The target is a polyketide synthase from the Rhizobium/Agrobacterium group, represented by the sequence: MSDVQTKFSYAEAKTWLVEKFAYKLSVPASEIDVNKIFTDFGLDSTETLVLAGEMEQWLGFELPPTAMWYHPTIEKLANYLVEAKDLFEKGEL

The starting design is an antibody Fv, with its heavy and light chains each numbered sequentially: VH: EVQLLESGGGLVQPGGSLRLSCAASGFTFKYTLEAWVRQAPGKGLEWVSLLLQPDDETYYADSVKGRFTISRDNSKNTLFLQMNRLRVEDTAVYFCVRNDLLKELDSALWGRGTLVTVSS VL: DIQMTQSPSTLSASVGDRVTMTCRASQTVVLLLAWYQQKPGKAPKLLIYQASRLNSGIPSRFSGSGSGTEFTLTISSLQPDDVATYYCQQYQLLQTFGLGTKVEIK

The two are predicted to dock like this:
Amino acid sequence: MSDVQTKFSYAEAKTWLVEKFAYKLSVPASEIDVNKIFTDFGLDSTETLVLAGEMEQWLGFELPPTAMWYHPTIEKLANYLVEAKDLFEKGEL
Amino acid sequence: EVQLLESGGGLVQPGGSLRLSCAASGFTFKYTLEAWVRQAPGKGLEWVSLLLQPDDETYYADSVKGRFTISRDNSKNTLFLQMNRLRVEDTAVYFCVRNDLLKELDSALWGRGTLVTVSS
Amino acid sequence: DIQMTQSPSTLSASVGDRVTMTCRASQTVVLLLAWYQQKPGKAPKLLIYQASRLNSGIPSRFSGSGSGTEFTLTISSLQPDDVATYYCQQYQLLQTFGLGTKVEIK
């Protein structure tokens, strides 16, 4: 079982991302496809950077700025965030 | 110190094949970008192919698509480049590169390179 | 593909000169741009990543700047050890390199 501080889970990461995209697109969360590539939502590289910054504020640590480019769906990014959080808690950045 | 070791370069005739290997020592990370980058004599750097883990997604430069195949043996922590239907224009030093996608680019590793010469 | 156009192709300067070279992307690359130094017979050495972050162990006379489509590498005071070819790389969408800038001493 992971560190108590990190009670952060795939489900929590996925939920945050779904709600963030729903807000940005002004649609209900139920309409967000977690397997859709971010650029197919209409995000450009600047919007991607802004979202990454919001994500870092929420996580409480920095991510490599490649995160959303190489994990370009909510499903993939949520899995990546769980691993990133685990490494952060271990001090391995 | 070098943690990536390329092998398999050599002299080959046009139309021939070679298989490059890049053995890595140390830990295997869950989220990785591994790549082949080549440099023809006197020319600049050109990416050739890359492989993303854990999804096993592969990408190729237009100049090699359909002829080259990137692959990985996880049990041996080794990256491969299968090069078929080689052309004189494929003559280059081939570098392997490994990037931990949970870290910054400054953690990326480069091999020393292996020379491939395509000549009759 | 994001194409990288690098200029000049060759740059000659005197020791102590401030030298500047540029890299232009065919589409916006926000921060995911790197600069490498390469000497003959060696693998490229990372100087700058994220457009402006200096890699550990690189002398502070090297600096990077820019965003969007225009990026610059500057050597504030050229040294003999800086004779090399310099490559930019975008690593936002796949990995593409510029053709290089060869720096020479007059």
């Amino acid at each position: 079982m992971s560190d108590v501080q990190t009670k952060f889970s795939y489900a929590e990461a996925k939920t945050w991302l779904v709600e963030k995209f729903a807000y940005k697109l002004s649609v209900p969360a139920s309409e967000i496809d977690v397997n859709k590539i971010f650029t197919d939502f209409g995000l450009d590289s600047t919007e991607t950077l802004v979202l990454a910054g919001e994500m870092e504020q929420w996580l409480g640590f920095e991510l490599p700025p490649t995160a959303m480019w190489y994990h370009p769906t909510i499903e993939k990014l949520a899995n990546y965030l769980v691993e990133a959080k685990d490494l952060f808690e271990k001090g391995e950045l | 110190e070098v943690q990536l070791l390329e092998s398999g370069g050599g002299l080959v005739q046009p139309g021939g094949s070679l298989r490059l290997s890049c053995a890595a020592s140390g830990f295997t990370f869950k989220y990785t970008l591994e790549a082949w980058v080549r440099q023809a004599p006197g020319k600049g750097l050109e990416w050739v192919s890359l492989l993303l883990q854990p999804d096993d997604e592969t990408y190729y430069a237009d100049s090699v698509k359909g002829r080259f195949t990137i692959s990985r043996d996880n049990s041996k922590n080794t990256l491969f480049l299968q090069m078929n239907r080689l052309r004189v224009e494929d003559t280059a030093v081939y570098f392997c590169v490994r990037n931990d996608l949970l870290k910054e680019l400054d953690s990326a590793l480069w091999g020393r390179g292996t020379l491939v010469t395509v000549s009759s | 593909d994001i194409q990288m156009t690098q200029s000049p192709s060759t740059l000659s300067a005197s020791v102590g000169d401030r030298v500047t070279m540029t890299c232009r992307a065919s589409q916006t690359v926000v921060l995911l741009l790197a600069w490498y130094q390469q000497k003959p017979g060696k693998a490229p050495k990372l100087l700058i990543y994220q457009a402006s972050r200096l890699n550990s162990g690189i002398p502070s006379r090297f600096s990077g700047s820019g965003s969007g489509t225009e990026f610059t590498l500057t050597i504030s005071s050229l040294q003999p050890d800086d004779v090399a070819t310099y490559y930019c790389q975008q690593y936002q969408l796949l990995q593409t390199f510029g053709l290089g800038t060869k720096v020479e001493i007059k």

All structures and effects on binding described here are computed rather than measured.

In the first trial, the predicted change in binding for heavy Y31W+L33P is a large decrease. In the starting design, heavy Y31 of CDR-H1 lies against target H71, Y80 and E83, while heavy L33 rests on target Y70. The variant cannot be placed reliably on the target. Tryptophan may be too bulky, or proline may distort the loop, but the two effects cannot be separated.

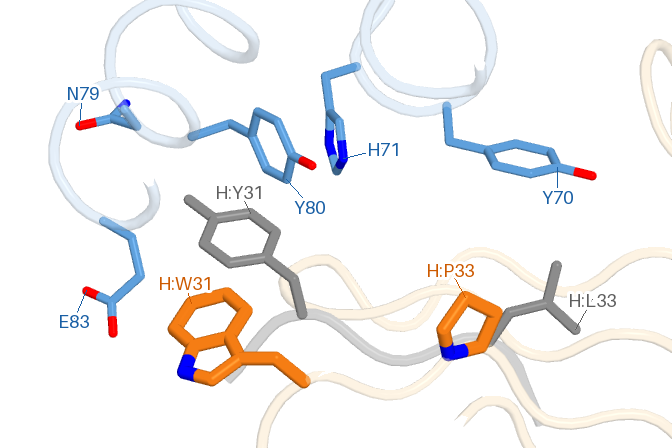
Heavy Y31W+L33P is overlaid on the earlier pose, with old side chains in gray, new ones in orange, and target Y70, H71, N79, Y80 and E83 in blue. In every panel, a dashed line is a polar contact in that particular model; only those that persist from model to model count as bonds in the text.

It would seem that heavy L102I + light Y91T leaves predicted affinity far lower. Heavy L102 of CDR-H3 originally meets target Y80, A84 and L87, and light Y91 of CDR-L3 contacts target T66 while its backbone hydrogen-bonds to target Y70. No dependable binding arrangement emerges for the variant. Both new residues branch close to the backbone, and threonine also gives up an aromatic ring, so either could spoil the fit.

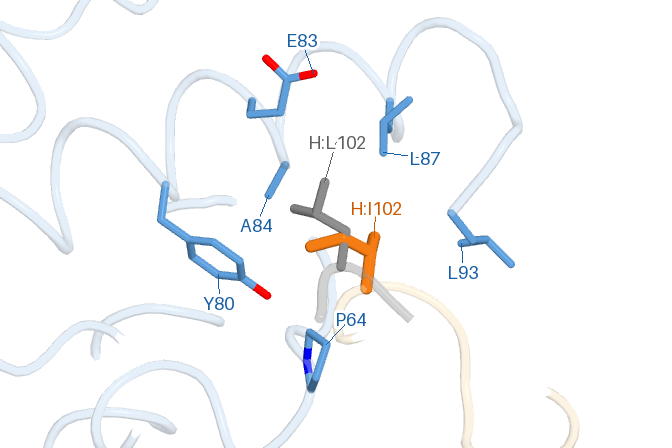
Heavy L102I is overlaid on the earlier pose, near target Y80, A84 and L87.

Light Q92R seems to diminish computed affinity sharply. The glutamine, in CDR-L3, sits against target W69, whereas with arginine the antibody has no well-defined position on the target. The loss belongs to this substitution alone, and may reflect a site that accommodates a neutral amide more easily than a longer, charged side chain.

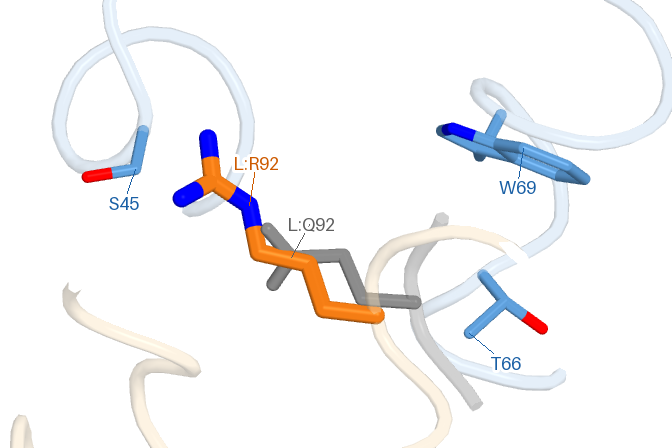
Light Q92R is shown with target S45, T66 and W69.

Against the best design so far, still the starting one, light L31A+L93Y is predicted to bind far worse. Neither light L31 in CDR-L1 nor light L93 in CDR-L3 makes a persistent target contact beforehand, and the variant's placement is uncertain. The contacts therefore do not explain the result, although a change in loop shape is possible.

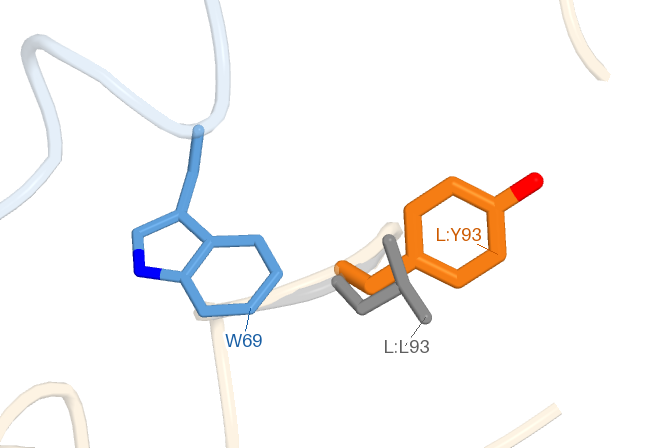
Light L93Y is overlaid on the earlier pose, with target W69.

Consider next light Q92H, which is predicted to hurt binding severely. The glutamine's contact with target W69 gives way to a complex too uncertain to interpret. Histidine might in principle stack on tryptophan, but nothing here supports that. Since a mostly neutral ring fares as poorly as arginine, charge alone is an unlikely explanation, and the shape or hydrogen-bonding pattern of glutamine may matter more.

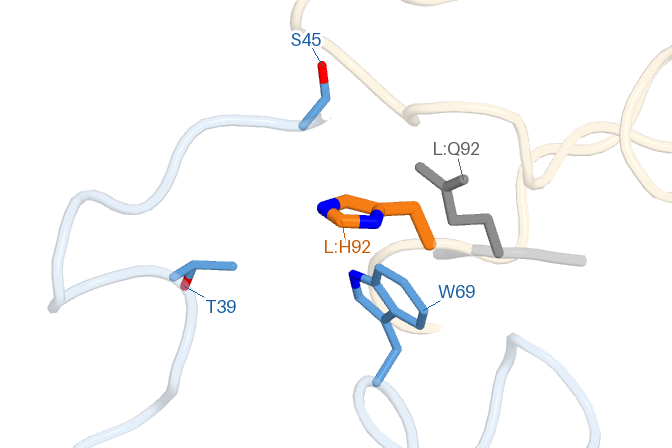
Light Q92H is shown with target T39, S45 and W69.

For heavy Y31K + light Y91T, the computed effect on binding is a steep decrease. The heavy-chain tyrosine had covered target H71, Y80 and E83, and the light-chain tyrosine target T66. Lysine could conceivably pair with target E83, but the variant yields no trustworthy contacts. Loss of aromatic surface is a plausible cause, though neither substitution is tested alone.

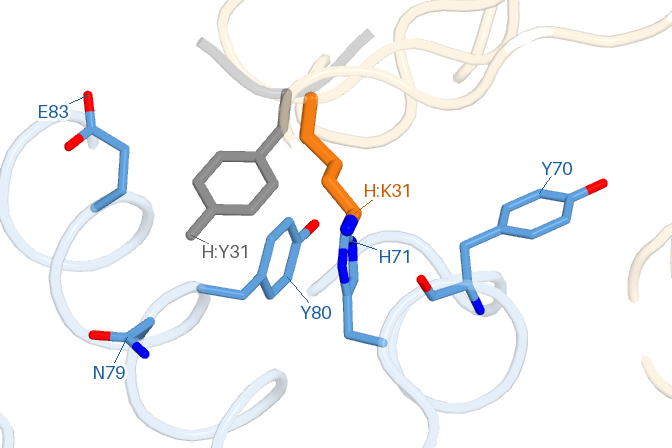
Heavy Y31K is overlaid on the earlier pose, near target H71, Y80 and E83.

Heavy K30D + light Q92R appears to leave modelled affinity much lower. Heavy K30 of CDR-H1 had lain against target E83, and light Q92 against target W69; where their replacements sit is unresolved. Aspartate might repel the target glutamate, but light Q92R causes a large predicted loss by itself, so the trial says little about heavy K30D.

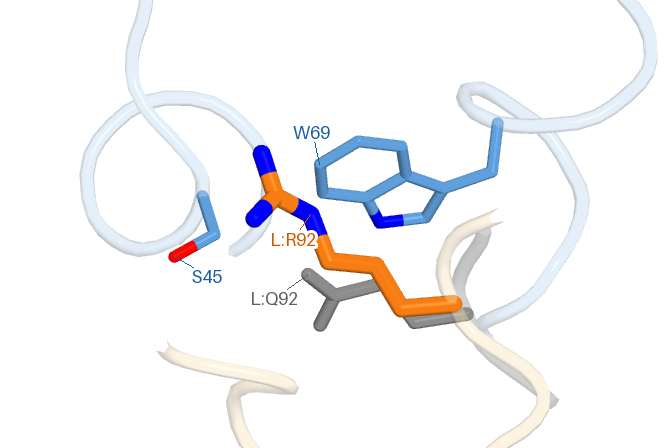
Light Q92R is overlaid on the earlier pose, with target S45 and W69.

Heavy Y31L+L52T seems to weaken predicted affinity greatly. Heavy L52 of CDR-H2 only grazes target Y70, in contrast to the broad contact of heavy Y31 with target H71, Y80 and E83. The variant finds no convincing orientation on the target. Leucine may be a poor stand-in for a flat, hydroxyl-bearing ring, although a contribution from heavy L52T cannot be excluded.

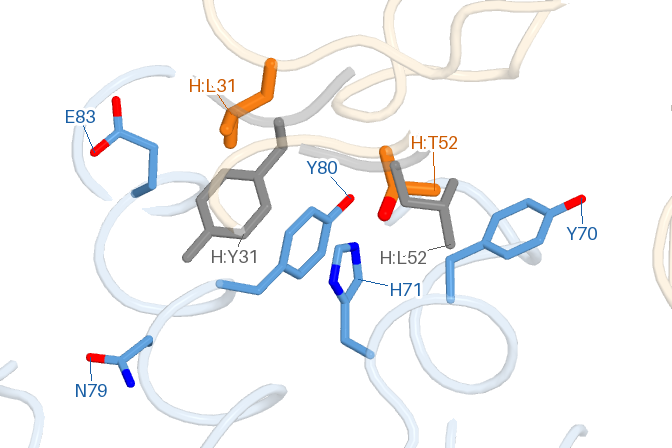
Heavy Y31L+L52T is overlaid on the earlier pose, near target Y70, H71, Y80 and E83.

Compared with the best design so far, heavy L102F is predicted to bind far better. Phenylalanine keeps the leucine's contacts with target Y80, A84 and L87 and extends to target E83 and L93. The larger ring probably covers this mostly hydrophobic helix face more completely, with target Y80 offering an aromatic partner. The substitution is carried forward.

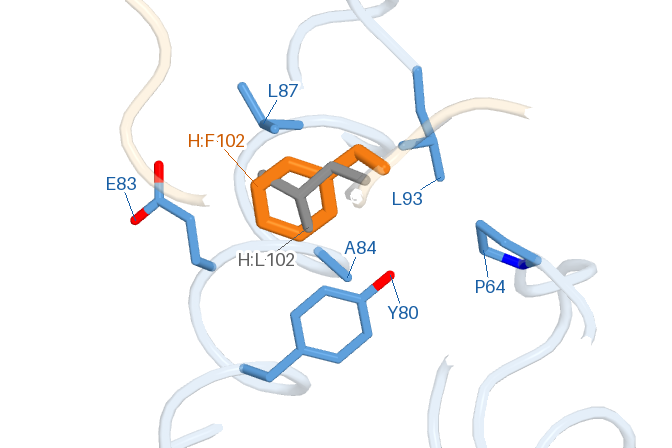
Heavy L102F is shown with target P64, Y80, E83, A84, L87 and L93.

The next trial concerns heavy F29S+E104D, which is predicted to help binding. Heavy position 29, in CDR-H1, has no lasting target contact as either phenylalanine or serine. In CDR-H3, heavy E104 brushes target P64 and P65, and the shorter aspartate touches target P65 and T66 just as lightly. Such marginal contacts do not account for the gain, and neither substitution can be credited separately. Both join heavy L102F in the best design so far.

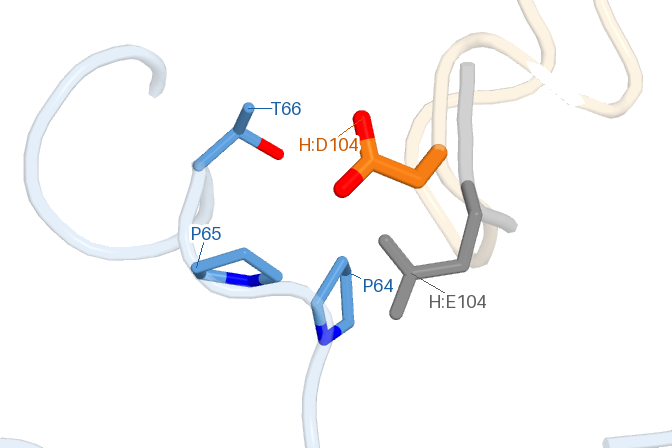
Heavy E104D is shown with target P64, P65 and T66.

The expected change in binding for heavy L33T+L101V is a large decrease. Heavy L33 had rested on target Y70, but threonine makes no stable contact. Heavy L101 of CDR-H3 had lain against target Y70 and H71; valine instead leans on target Y80, keeping the backbone hydrogen bond to that residue. Elsewhere, heavy L52 now meets target Y70, but heavy K30 loses its packing against target E83, and heavy Y31 loses both its contact with target H71 and its hydrogen bond to the backbone of target Y80. The shorter side chains may fail to reach target Y70, letting the surrounding interface shift.

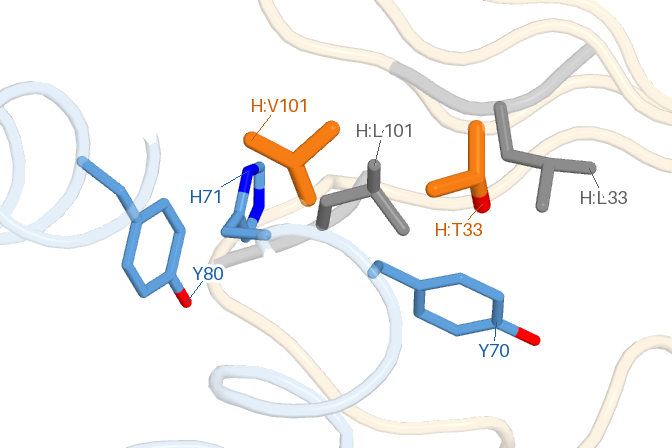
Heavy L33T+L101V is shown with target Y70, H71 and Y80.

It would seem that light A51V leaves predicted affinity about where it was. Neither alanine nor valine at this CDR-L2 position engages the target consistently, so the added bulk presumably has little bearing on the interface. The substitution is not retained.

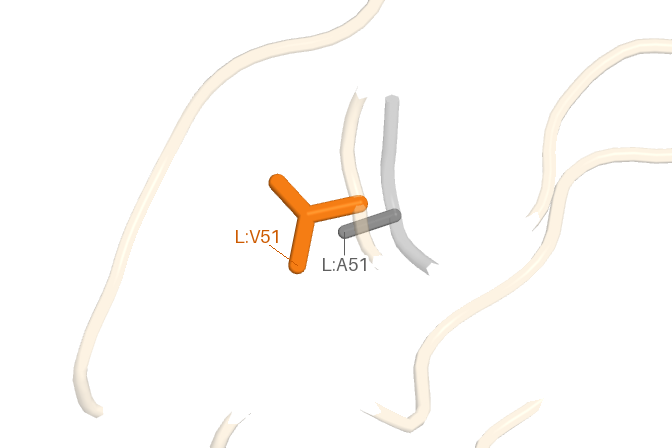
Light A51V is shown, with no target residue close enough to be drawn.

Light L94F seems to leave computed affinity essentially intact. This CDR-L3 residue only skims target Y70, whether as leucine or as phenylalanine. The same exchange at heavy position 102 broadened an established contact, whereas here the ring apparently finds no further surface to cover. The leucine is kept.

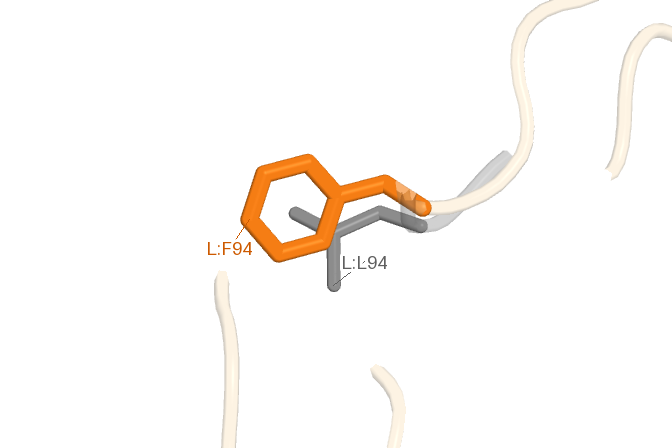
Light L94F is shown, with no target residue near enough to appear.

Relative to the best design so far, heavy Y31Q+L101I is predicted to bind far worse. Beforehand, heavy Y31 contacts target H71, Y80 and E83 and hydrogen-bonds to the backbone of target Y80, while heavy L101 lies against target Y70 and H71. The new contacts cannot be assigned with confidence. Glutamine can form hydrogen bonds but lacks the ring, and isoleucine matches leucine in size but not in shape, so either could disturb the packing around target H71.

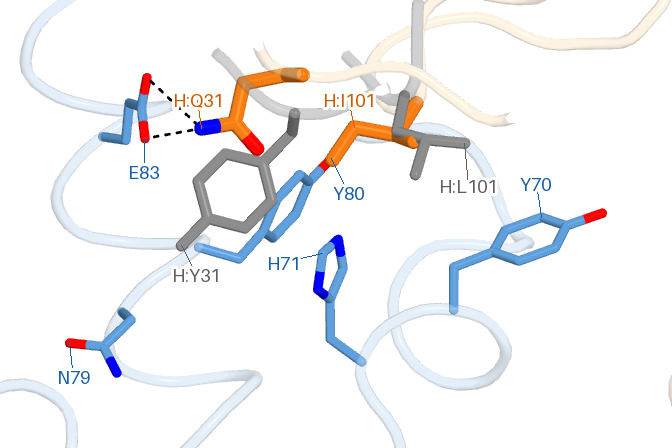
Heavy Y31Q+L101I is shown with target Y70, H71, N79, Y80 and E83.

Consider heavy Y31A+F102K, which is expected to hurt binding greatly. Alanine removes the ring that met target H71, Y80 and E83, and lysine introduces a charge where phenylalanine covered target Y80, E83, A84, L87 and L93. No reliable complex is obtained. Both substitutions plausibly strip packing from the same target helix, though their shares are unknown, and neither is kept.

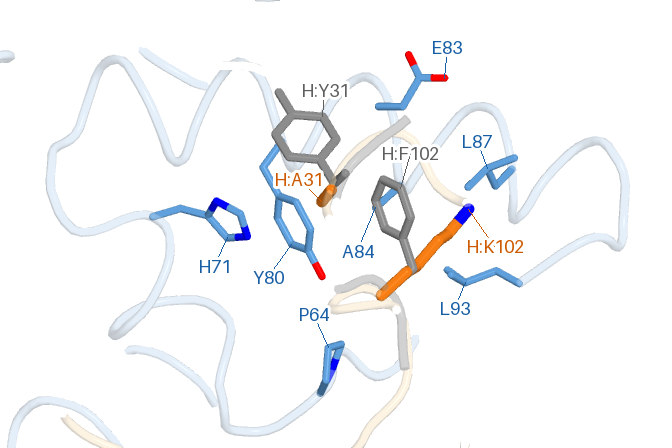
Heavy Y31A+F102K is overlaid on the earlier pose, near target H71, Y80, E83, A84, L87 and L93.

The best design overall carries heavy F29S+L102F+E104D with an unchanged light chain, and is predicted to bind far better than the starting design through a confidently modelled interface. Its sequence is: VH: EVQLLESGGGLVQPGGSLRLSCAASGFTSKYTLEAWVRQAPGKGLEWVSLLLQPDDETYYADSVKGRFTISRDNSKNTLFLQMNRLRVEDTAVYFCVRNDLFKDLDSALWGRGTLVTVSS VL: DIQMTQSPSTLSASVGDRVTMTCRASQTVVLLLAWYQQKPGKAPKLLIYQASRLNSGIPSRFSGSGSGTEFTLTISSLQPDDVATYYCQQYQLLQTFGLGTKVEIK

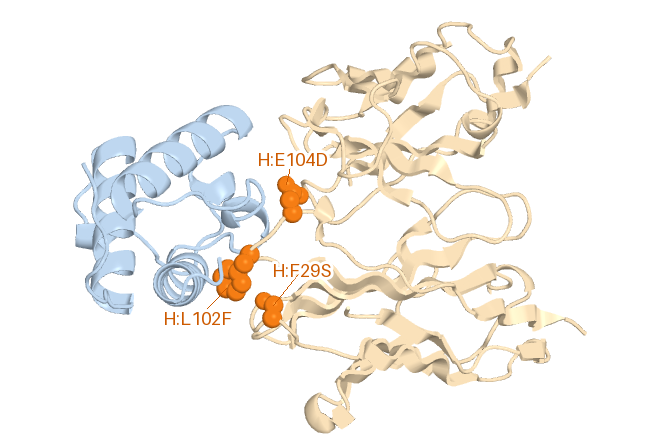
The final complex is shown with the target in pale blue, the binder in pale orange, and the side chains that differ from the start as orange spheres.

The predictions favor a binder that closely covers the target's aromatic and aliphatic surface. The clearest preference is for phenylalanine at heavy position 102, against target Y80, E83, A84, L87 and L93. They also favor keeping tyrosine at heavy position 31, beside target H71 and Y80, and leucines at heavy positions 33 and 101, against target Y70, although these positions were changed only in pairs. Salt bridges from heavy K30 to target E83 and from heavy E57 to target K76 complement this packing, and heavy S29 and D104 are favored together for reasons the contacts leave open.

On the light chain, the predictions favor glutamine at position 92, against target W69, and less certainly tyrosine at position 91, against target T66. Light V30 adds contact with target S45 and L49, while light L31, L32 and Q50 gather around target P65. The changes to avoid are arginine or histidine at light position 92 and, on the evidence of paired substitutions, replacing the contacting aromatic residues or exchanging the central leucines for shorter or differently branched side chains. Extra hydrophobic bulk at light positions 51 and 94 offers no predicted benefit.